# Antibody Fv designs against the DNA mismatch repair protein Vsr

The target is the DNA mismatch repair protein Vsr from Actinomycetes.

Target sequence (residues carry no prefix): MQANRSRDTKPELALRRAVHARGLRYRVATRPLPALRRTADLVFPRQKVAVFLDGCFWHGCPEHHTKAARNSEYWKAKVRRNRERDVDTTERLTGEGWVVIRFWEHEDPLAAALIVERAVKDRNASR

Starting Fv (heavy chain H: and light chain L:, each numbered sequentially): VH: QVQLVQSGSEVKKPGASVKVSCKASGYIFPNDLISWVRQAPGQGLEWMGWIKPYNGDTKYGNNLQGRVTVTTDTSTATAYMEVRSLTSDDTAVYYCARSNMVNGVIVGFVWGQGTLVTVSS VL: DVVMTQSPLSLPVTLGQPASISCRSSQSLLNDDGIYLLNWFQQRPGQSPRRLIYKASSRASGVPDRFSGSGSGTTFTLKISRVEAEDVGIYYCMQTVQLRLTFGQGTKVEIK

Folding the sequences together gives this model.
Amino acid sequence: MQANRSRDTKPELALRRAVHARGLRYRVATRPLPALRRTADLVFPRQKVAVFLDGCFWHGCPEHHTKAARNSEYWKAKVRRNRERDVDTTERLTGEGWVVIRFWEHEDPLAAALIVERAVKDRNASR
Amino acid sequence: QVQLVQSGSEVKKPGASVKVSCKASGYIFPNDLISWVRQAPGQGLEWMGWIKPYNGDTKYGNNLQGRVTVTTDTSTATAYMEVRSLTSDDTAVYYCARSNMVNGVIVGFVWGQGTLVTVSS
Amino acid sequence: DVVMTQSPLSLPVTLGQPASISCRSSQSLLNDDGIYLLNWFQQRPGQSPRRLIYKASSRASGVPDRFSGSGSGTTFTLKISRVEAEDVGIYYCMQTVQLRLTFGQGTKVEIK
């Protein structure tokens, strides 16, 4: 049942809390481009910054990706599709002028929040 | 709305060096790459190398290895490319380009305006 | 290094007619994730290049739908369904399957 949760995971809440603590306002689980069925974990619409928190299992993190004991081709194919979609999403958003920031779920949410803050502030200063 | 603004054109003598700057608007992020590509008059595009600004990793093209150095200054969001021991064959427009690396795949190409370097006696 | 070979190198075209440019690589451009890492760029006279196609067949943002890419393995094609005057320029394929990037020689598209 835990595999059915698509948002509000423990790492997602930690990242949101860290970013909020730095005084930033964001939208959660939102499509940066309304016509594209791709949601980002945090979105700053005015600054055009999109933040993705990639699950280590489903997105093939080098440190935590674990091969299934049964050598499942189904799970390998699913990870491959997720990685392909991550590439495509970054391409499409970047092409529309968005700053795309991706973190693994195992990364320190406090450090990640500093990177997000820098990106948002740089976009504000560029206006 | 990412922009890359390069330094102005330069005229150099053979044997000299040239250093071209490429300033990115905004913040340089961990999965960025800055590539350098040149184009001699009437010729095609030649990739020279890339650098990852965050950690300084580089990769260079085979034909230019040894004469080209790429660097970054992350505090100013600026990348640099230097060509040493110039000859007339180095006369070209030099472009920087920003891309991203996602899962080992290089994506997203935003090009600078180009910098003409003329090498003549 | 992966050698990228374009044909033709010069392509005179008639307005409103289709055009096709071929690119061949010295090795497969398929990566471990099943993605063909082949890009097409357009360089109009006096301008910086711009990306048209990525992943062999995906159109970049803002690129007209008259441009399409196809191919697999080592052979790829860029098609323009109906050539317009603004399509004059030089077209390049480029691979990113290896970290040492390489371009094709370019195909100059001109109006007859």
């Amino acid at each position: 049942m835990q595999a059915n949760r698509s948002r509000d995971t423990k790492p997602e809440l930690a990242l949101r809390r860290a970013v909020h603590a730095r005084g930033l306002r964001y939208r959660v689980a939102t499509r940066p481009l309304p016509a594209l069925r791709r949601t980002a974990d945090l979105v700053f619409p005015r600054q055009k910054v999109a933040v993705f928190l990639d699950g280590c299992f489903w997105h093939g993190c080098p440190e935590h990706h674990t091969k299934a004991a049964r050598n499942s081709e189904y799970w390998k194919a699913k990870v491959r599709r997720n990685r392909e979609r991550d590439v495509d999403t970054t391409e499409r958003l970047t092409g529309e002028g968005w700053v795309v920031i991706r973190f693994w779920e195992h990364e320190d949410p406090l450090a990640a929040a500093l990177i997000v803050e820098r990106a948002v502030k740089d976009r504000n200063a560029s206006r | 709305q990412v922009q890359l603004v390069q330094s102005g054109s330069e005229v150099k003598k053979p044997g000299a060096s040239v250093k071209v700057s490429c300033k990115a608007s905004g913040y340089i992020f961990p999965n960025d790459l800055i590539s350098w590509v040149r184009q001699a008059p009437g010729q095609g595009l030649e990739w020279m190398g890339w650098i990852k600004p965050y950690n300084g990793d580089t990769k260079y093209g085979n034909n230019l290895q040894g004469r080209v150095t790429v660097t970054t200054d992350t505090s100013t969001a600026t990348a640099y490319m230097e060509v040493r021991s110039l000859t007339s064959d180095d006369t070209a427009v030099y472009y920087c380009a920003r891309s991203n690396m996602v899962n080992g795949v290089i994506v997203g190409f935003v090009w600078g305006q180009g910098t003409l370097v003329t090498v003549s006696s | 290094d992966v050698v990228m070979t374009q044909s033709p190198l010069s392509l005179p075209v008639t307005l409103g007619q289709p055009a096709s440019i071929s690119c061949r690589s010295s090795q497969s451009l398929l990566n471990d994730d099943g993605i063909y890492l082949l890009n097409w760029f357009q360089q109009r006279p006096g301008q910086s290049p711009r990306r048209l196609i990525y992943k062999a067949s995906s159109r970049a943002s803002g690129v007209p739908d008259r441009f399409s890419g196809s191919g697999s393995g080592t052979t790829f094609t860029l098609k323009i369904s109906r050539v317009e005057a603004e399509d004059v320029g030089i077209y390049y394929c480029m691979q990113t399957v290896q970290l040492r990037l390489t371009f094709g020689q370019g195909t100059k598209v001109e109006i007859k």

All structures and outcomes are computed predictions, and none has been confirmed by experiment.

## Design 1: H:Tyr29, H:Ser102, L:Tyr35 and L:Met54

This design puts tyrosine in place of H:Phe29, serine in place of H:Val102, tyrosine in place of L:Ile35 and methionine in place of L:Tyr54. H:Phe29 in CDR-H1 rests on Val99 and Ala119, H:Val102 in CDR-H3 on Asp86, Val87 and Thr90, and L:Ile35 in CDR-L1 on Glu84. The framework residue L:Tyr54 hydrogen-bonds to Asp88 and lies against Glu91.

The result is a poorer predicted binder than the starting Fv. No reliable binding mode emerges, and the loss cannot be assigned to any one substitution.

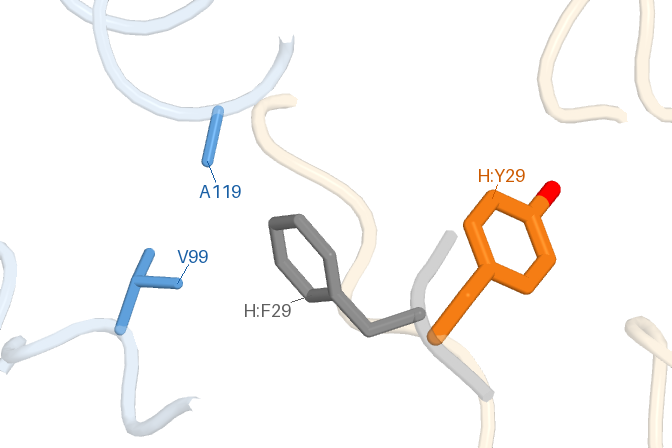
Tyrosine in place of H:Phe29, overlaid on the earlier pose near Val99 and Ala119, with the old side chain gray, the new one orange and target residues blue. Dashes in these pictures mark polar contacts in a single prediction; the description keeps to bonds found in a majority of the models.

## Design 2: H:Ala26, H:Phe27, H:Thr30 and L:Asp54

Alanine in place of H:Gly26, phenylalanine in place of H:Tyr27 and threonine in place of H:Pro30 accompany aspartate in place of L:Tyr54. In CDR-H1, the glycine grazes Asp122 and Ser126, the tyrosine contacts Ala119 and Asp122, and the proline meets Ile115.

The set is expected to reduce affinity, and its placement is uncertain. An aspartate near Asp88 and Glu91 could be repelled, although that substitution is not isolated.

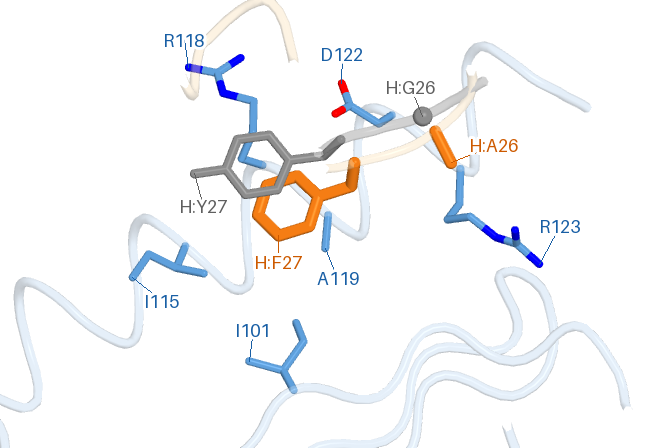
Phenylalanine in place of H:Tyr27 and alanine in place of H:Gly26, near Arg118, Ala119 and Asp122.

## Design 3: aspartate in place of H:Asn103

The starting Fv receives aspartate in place of H:Asn103, a CDR-H3 residue that lies against Arg83 and hydrogen-bonds to it through the binder's backbone.

This is a predicted loss, with no dependable pose. Although aspartate could pair with arginine, it lacks the amide's hydrogen-bond donor and may clash in charge with nearby Asp86.

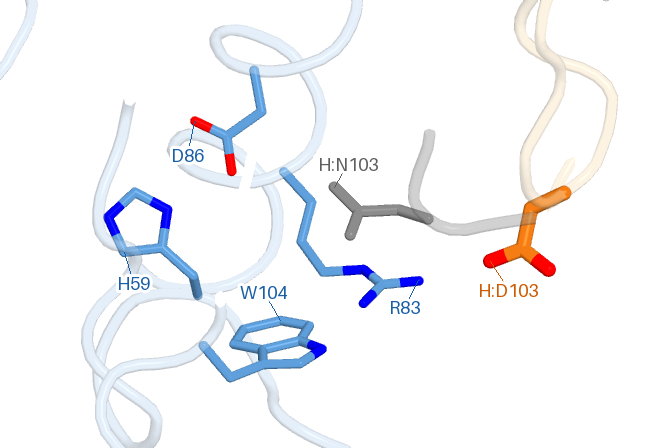
Aspartate in place of H:Asn103, overlaid on the earlier pose near Arg83 and Asp86.

## Design 4: H:Ile27, H:Leu29, H:Val30 and H:Asp103

Isoleucine in place of H:Tyr27, leucine in place of H:Phe29 and valine in place of H:Pro30 alter the residues covering Val99, Ile115, Ala119 and Asp122. Aspartate in place of H:Asn103, beside Arg83, is also included.

The combination is computed to be unfavorable and yields no trustworthy contacts. Because the aspartate is a predicted loss by itself, little follows about the other substitutions.

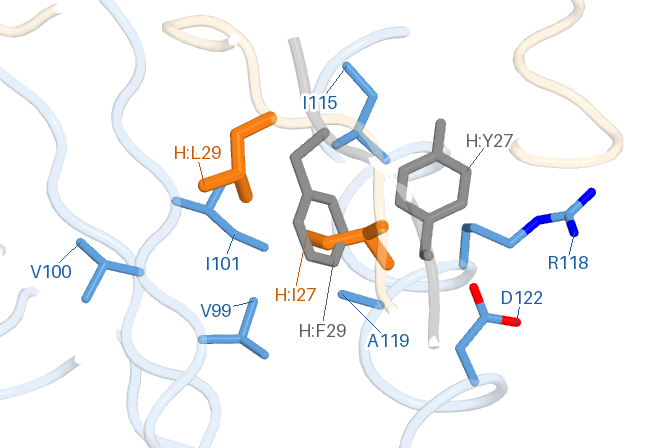
Isoleucine in place of H:Tyr27 and leucine in place of H:Phe29, near Val99, Ala119 and Asp122.

## Design 5: H:Lys26, H:Met29, H:Phe102 and L:Arg55

Here the substitutions are lysine in place of H:Gly26, methionine in place of H:Phe29, phenylalanine in place of H:Val102 and arginine in place of L:Lys55. The heavy-chain residues sit near Asp122, Val99 and Val87, respectively, while L:Lys55 in CDR-L2 forms a salt bridge with Asp88.

Together they are predicted to be harmful, and the complex is poorly defined. Crowding of the helix around Val87 by phenylalanine is one possible cause.

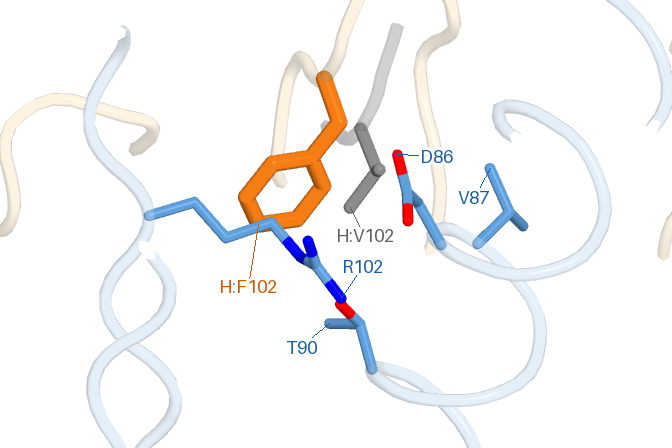
Phenylalanine in place of H:Val102, near Asp86, Val87, Thr90 and Arg102.

## Design 6: histidine in place of L:Tyr54

Histidine in place of L:Tyr54 changes the ring that contacts Asp88 and Glu91.

The design is a poorer predicted binder and docks unreliably. The shorter, more polar ring may not span the same stretch of helix.

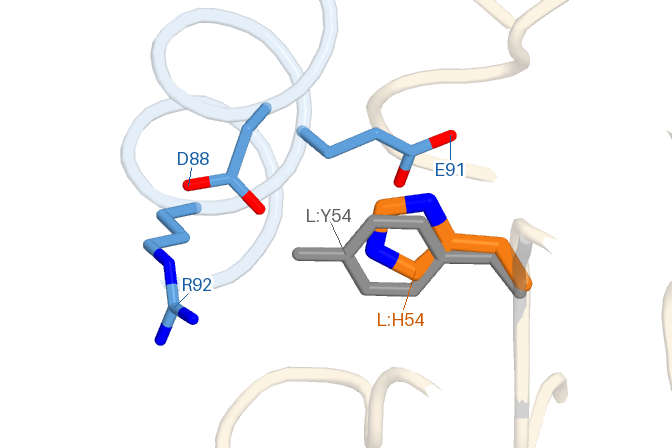
Histidine in place of L:Tyr54, overlaid on the earlier pose near Asp88 and Glu91.

## Design 7: proline in place of H:Val107

This design has proline in place of H:Val107, which rests against Glu91 from CDR-H3.

The substitution is expected to reduce affinity, and no clear pose results. Proline restricts the backbone and may disturb the hydrogen bond from neighboring H:Gly108 to Glu91.

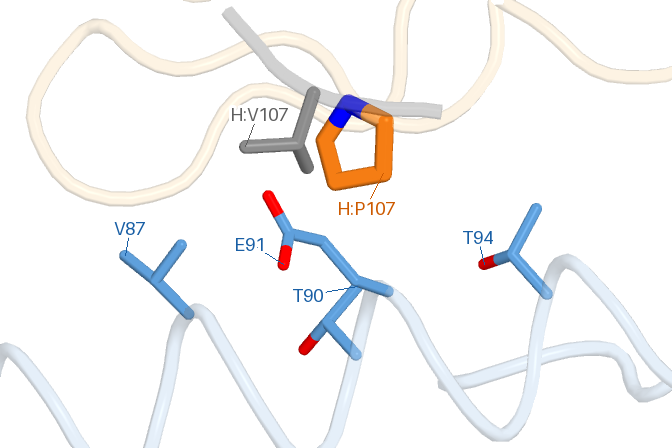
Proline in place of H:Val107, near Thr90 and Glu91.

## Design 8: proline in place of L:Tyr54

Proline in place of L:Tyr54 again alters the contact with Asp88 and Glu91.

A predicted loss follows, with the binding geometry unresolved. Proline lacks the reach of tyrosine and may also strain the backbone beside L:Lys55.

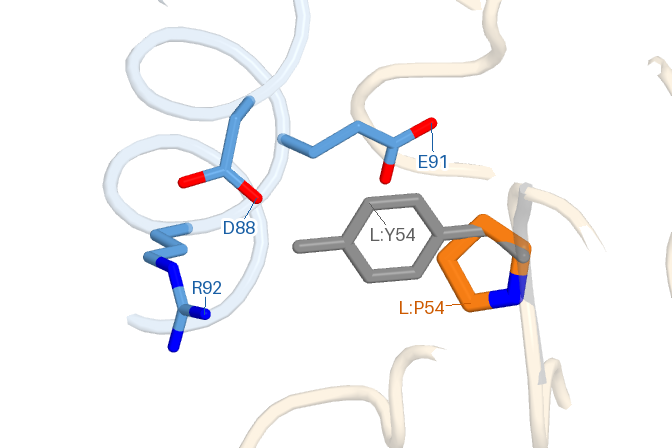
Proline in place of L:Tyr54, overlaid on the earlier pose near Asp88 and Glu91.

## Design 9: glutamate in place of H:Asn103

Glutamate in place of H:Asn103 sets a longer, acidic side chain where the asparagine meets Arg83.

It is computed to be unfavorable and gives no settled pose. The similar outcomes of both acids suggest that this position suits a neutral hydrogen-bond donor.

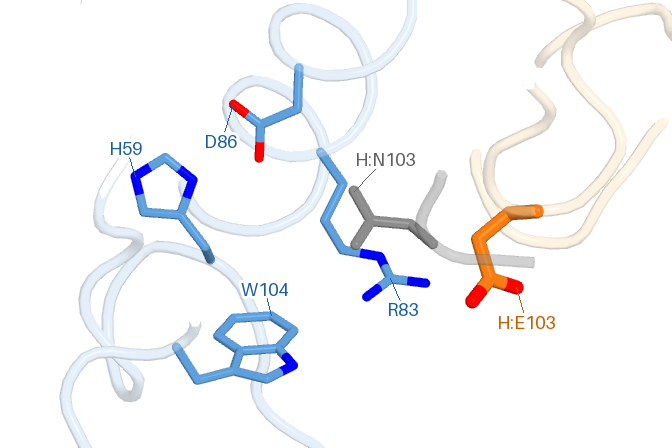
Glutamate in place of H:Asn103, overlaid on the earlier pose near Arg83 and Asp86.

## Design 10: histidine in place of L:Asp33

CDR-L1 receives histidine in place of L:Asp33, which forms a salt bridge with Arg83.

The substitution is predicted to be harmful, leaving the pose in doubt. Histidine carries no negative charge, so losing the salt bridge is the likely reason.

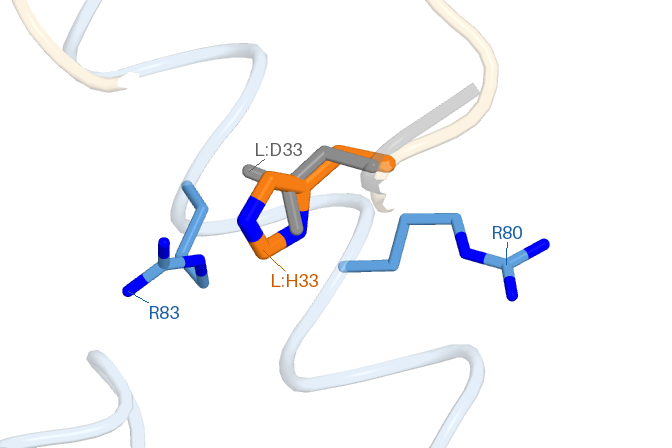
Histidine in place of L:Asp33, overlaid on the earlier pose near Arg80 and Arg83.

## Design 11: serine in place of L:Tyr54

Serine in place of L:Tyr54 keeps a hydroxyl but removes the ring lying against Glu91.

This is a poorer predicted binder without a credible pose, so the starting Fv remains the best design so far. Every replacement tried here is smaller than tyrosine, which suggests that the large ring matters.

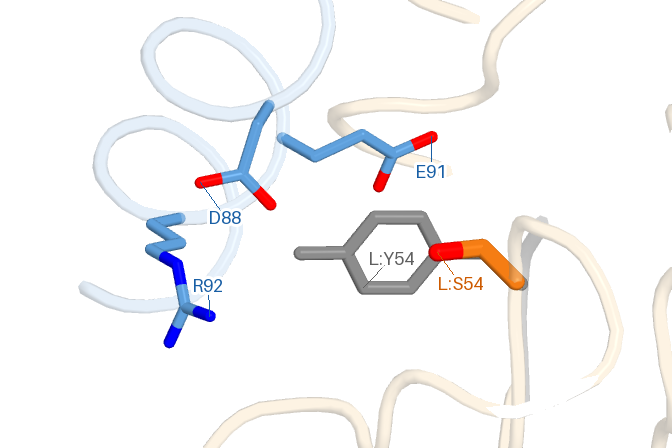
Serine in place of L:Tyr54, overlaid on the earlier pose near Asp88 and Glu91.

## Design 12: leucine in place of H:Asn100

This design puts leucine in place of H:Asn100, a CDR-H3 residue that touches Thr90.

The result is a large predicted gain and becomes the best design so far. Leucine contacts Thr94, one helical turn along, and H:Asn103 gains a hydrogen bond to the backbone of Arg83. A nonpolar side chain probably suits the threonine methyl groups and costs less to bury than an amide.

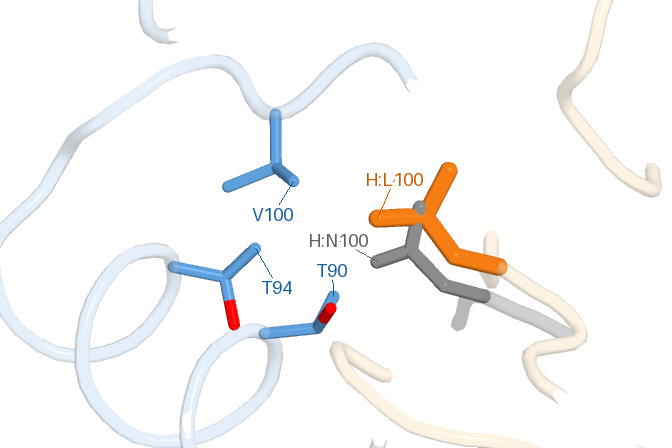
Leucine in place of H:Asn100, near Thr90, Thr94 and Val100.

## Design 13: phenylalanine in place of H:Tyr27

With H:Leu100 retained, phenylalanine is introduced in place of H:Tyr27, which now rests on Asp122.

The substitution is expected to enhance affinity and is carried forward. The ring contacts Arg118 and Asp122, and its backbone hydrogen-bonds to Asp122. Elsewhere, H:Asn103 gains a backbone hydrogen bond to Arg83 and a hydrogen bond to Asp86, while L:Ile35 reaches Val87. Removing the hydroxyl may let the ring settle against the nonpolar stem of Arg118. Its presence in design 2 shows how a combination can hide a useful substitution.

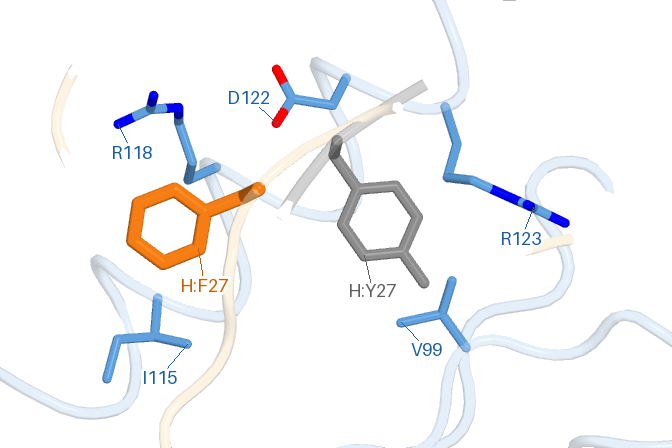
Phenylalanine in place of H:Tyr27, near Arg118 and Asp122.

## Design 14: H:Leu29, H:Leu101, L:Ile36 and L:Leu59

The best design so far receives leucine in place of H:Phe29, leucine in place of H:Met101, isoleucine in place of L:Tyr36 and leucine in place of L:Arg59. H:Phe29 covers Val99 and Ala119. The others, in CDR-H3, CDR-L1 and CDR-L2, make no consistent target contact.

The set is computed to be favorable, and all of it is kept. H:Leu29 contacts Ile101 on a target strand, the other new residues stay clear of the target, and H:Asn103 loses its bond to Asp86. Leucine may fit this hydrophobic patch well, but indirect effects of the other substitutions could equally explain the gain.

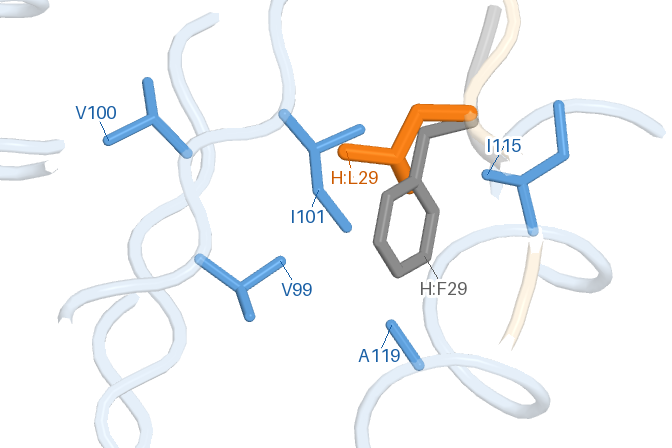
Leucine in place of H:Phe29, near Val99, Ile101 and Ala119.

## Design 15: asparagine in place of L:Asp32

Design 14 receives asparagine in place of L:Asp32, a CDR-L1 residue that only brushes Arg80.

Predicted affinity is essentially unchanged, and the substitution is not kept. Asparagine is just as marginal a contact, so this charge appears to matter little.

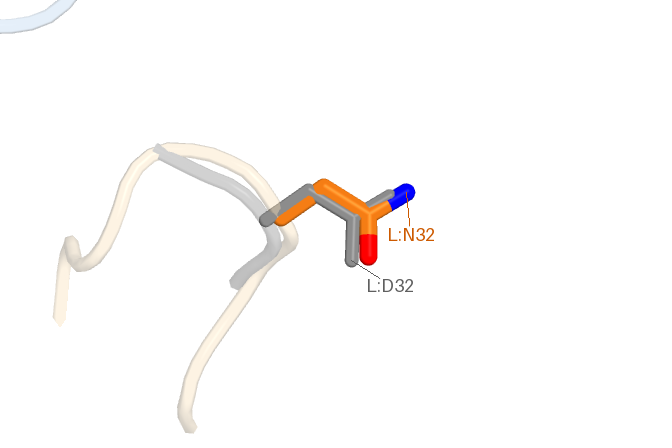
Asparagine in place of L:Asp32, with no target residue close enough to be drawn.

## The final design and what the target favors

Design 14 is the best overall, a far better predicted binder than the starting Fv, with a confidently modelled interface.

Final sequence: VH: QVQLVQSGSEVKKPGASVKVSCKASGFILPNDLISWVRQAPGQGLEWMGWIKPYNGDTKYGNNLQGRVTVTTDTSTATAYMEVRSLTSDDTAVYYCARSLLVNGVIVGFVWGQGTLVTVSS VL: DVVMTQSPLSLPVTLGQPASISCRSSQSLLNDDGIILLNWFQQRPGQSPRRLIYKASSLASGVPDRFSGSGSGTTFTLKISRVEAEDVGIYYCMQTVQLRLTFGQGTKVEIK

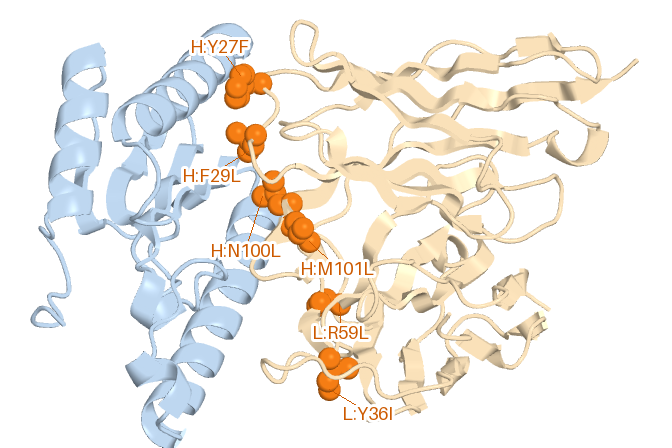
The final complex, with the target pale blue, the binder pale orange and side chains that differ from the start as orange spheres.

The predictions favor nonpolar CDR-H1 side chains, with H:Phe27 on Arg118, H:Leu29 on Ile101 and H:Pro30 on Ile115. Along the helix from Arg83 to Thr94, they favor compact hydrophobic residues at H:Val102, H:Val105, H:Val107 and L:Ile35. H:Leu100 brings a large predicted gain, although its Thr94 contact does not persist in the final model, so its role may be partly indirect.

Polar partners complete the modelled interface. Arg83 pairs with acidic L:Asp33 and neutral H:Asn103, Asp88 with basic L:Lys55, and Glu91 with L:Arg51, the H:Gly108 backbone and the ring of L:Tyr54. L:Ser61 hydrogen-bonds to Gly95 and Glu96. The predictions disfavor an acid in place of H:Asn103, proline in place of H:Val107, histidine in place of L:Asp33 and smaller residues in place of L:Tyr54.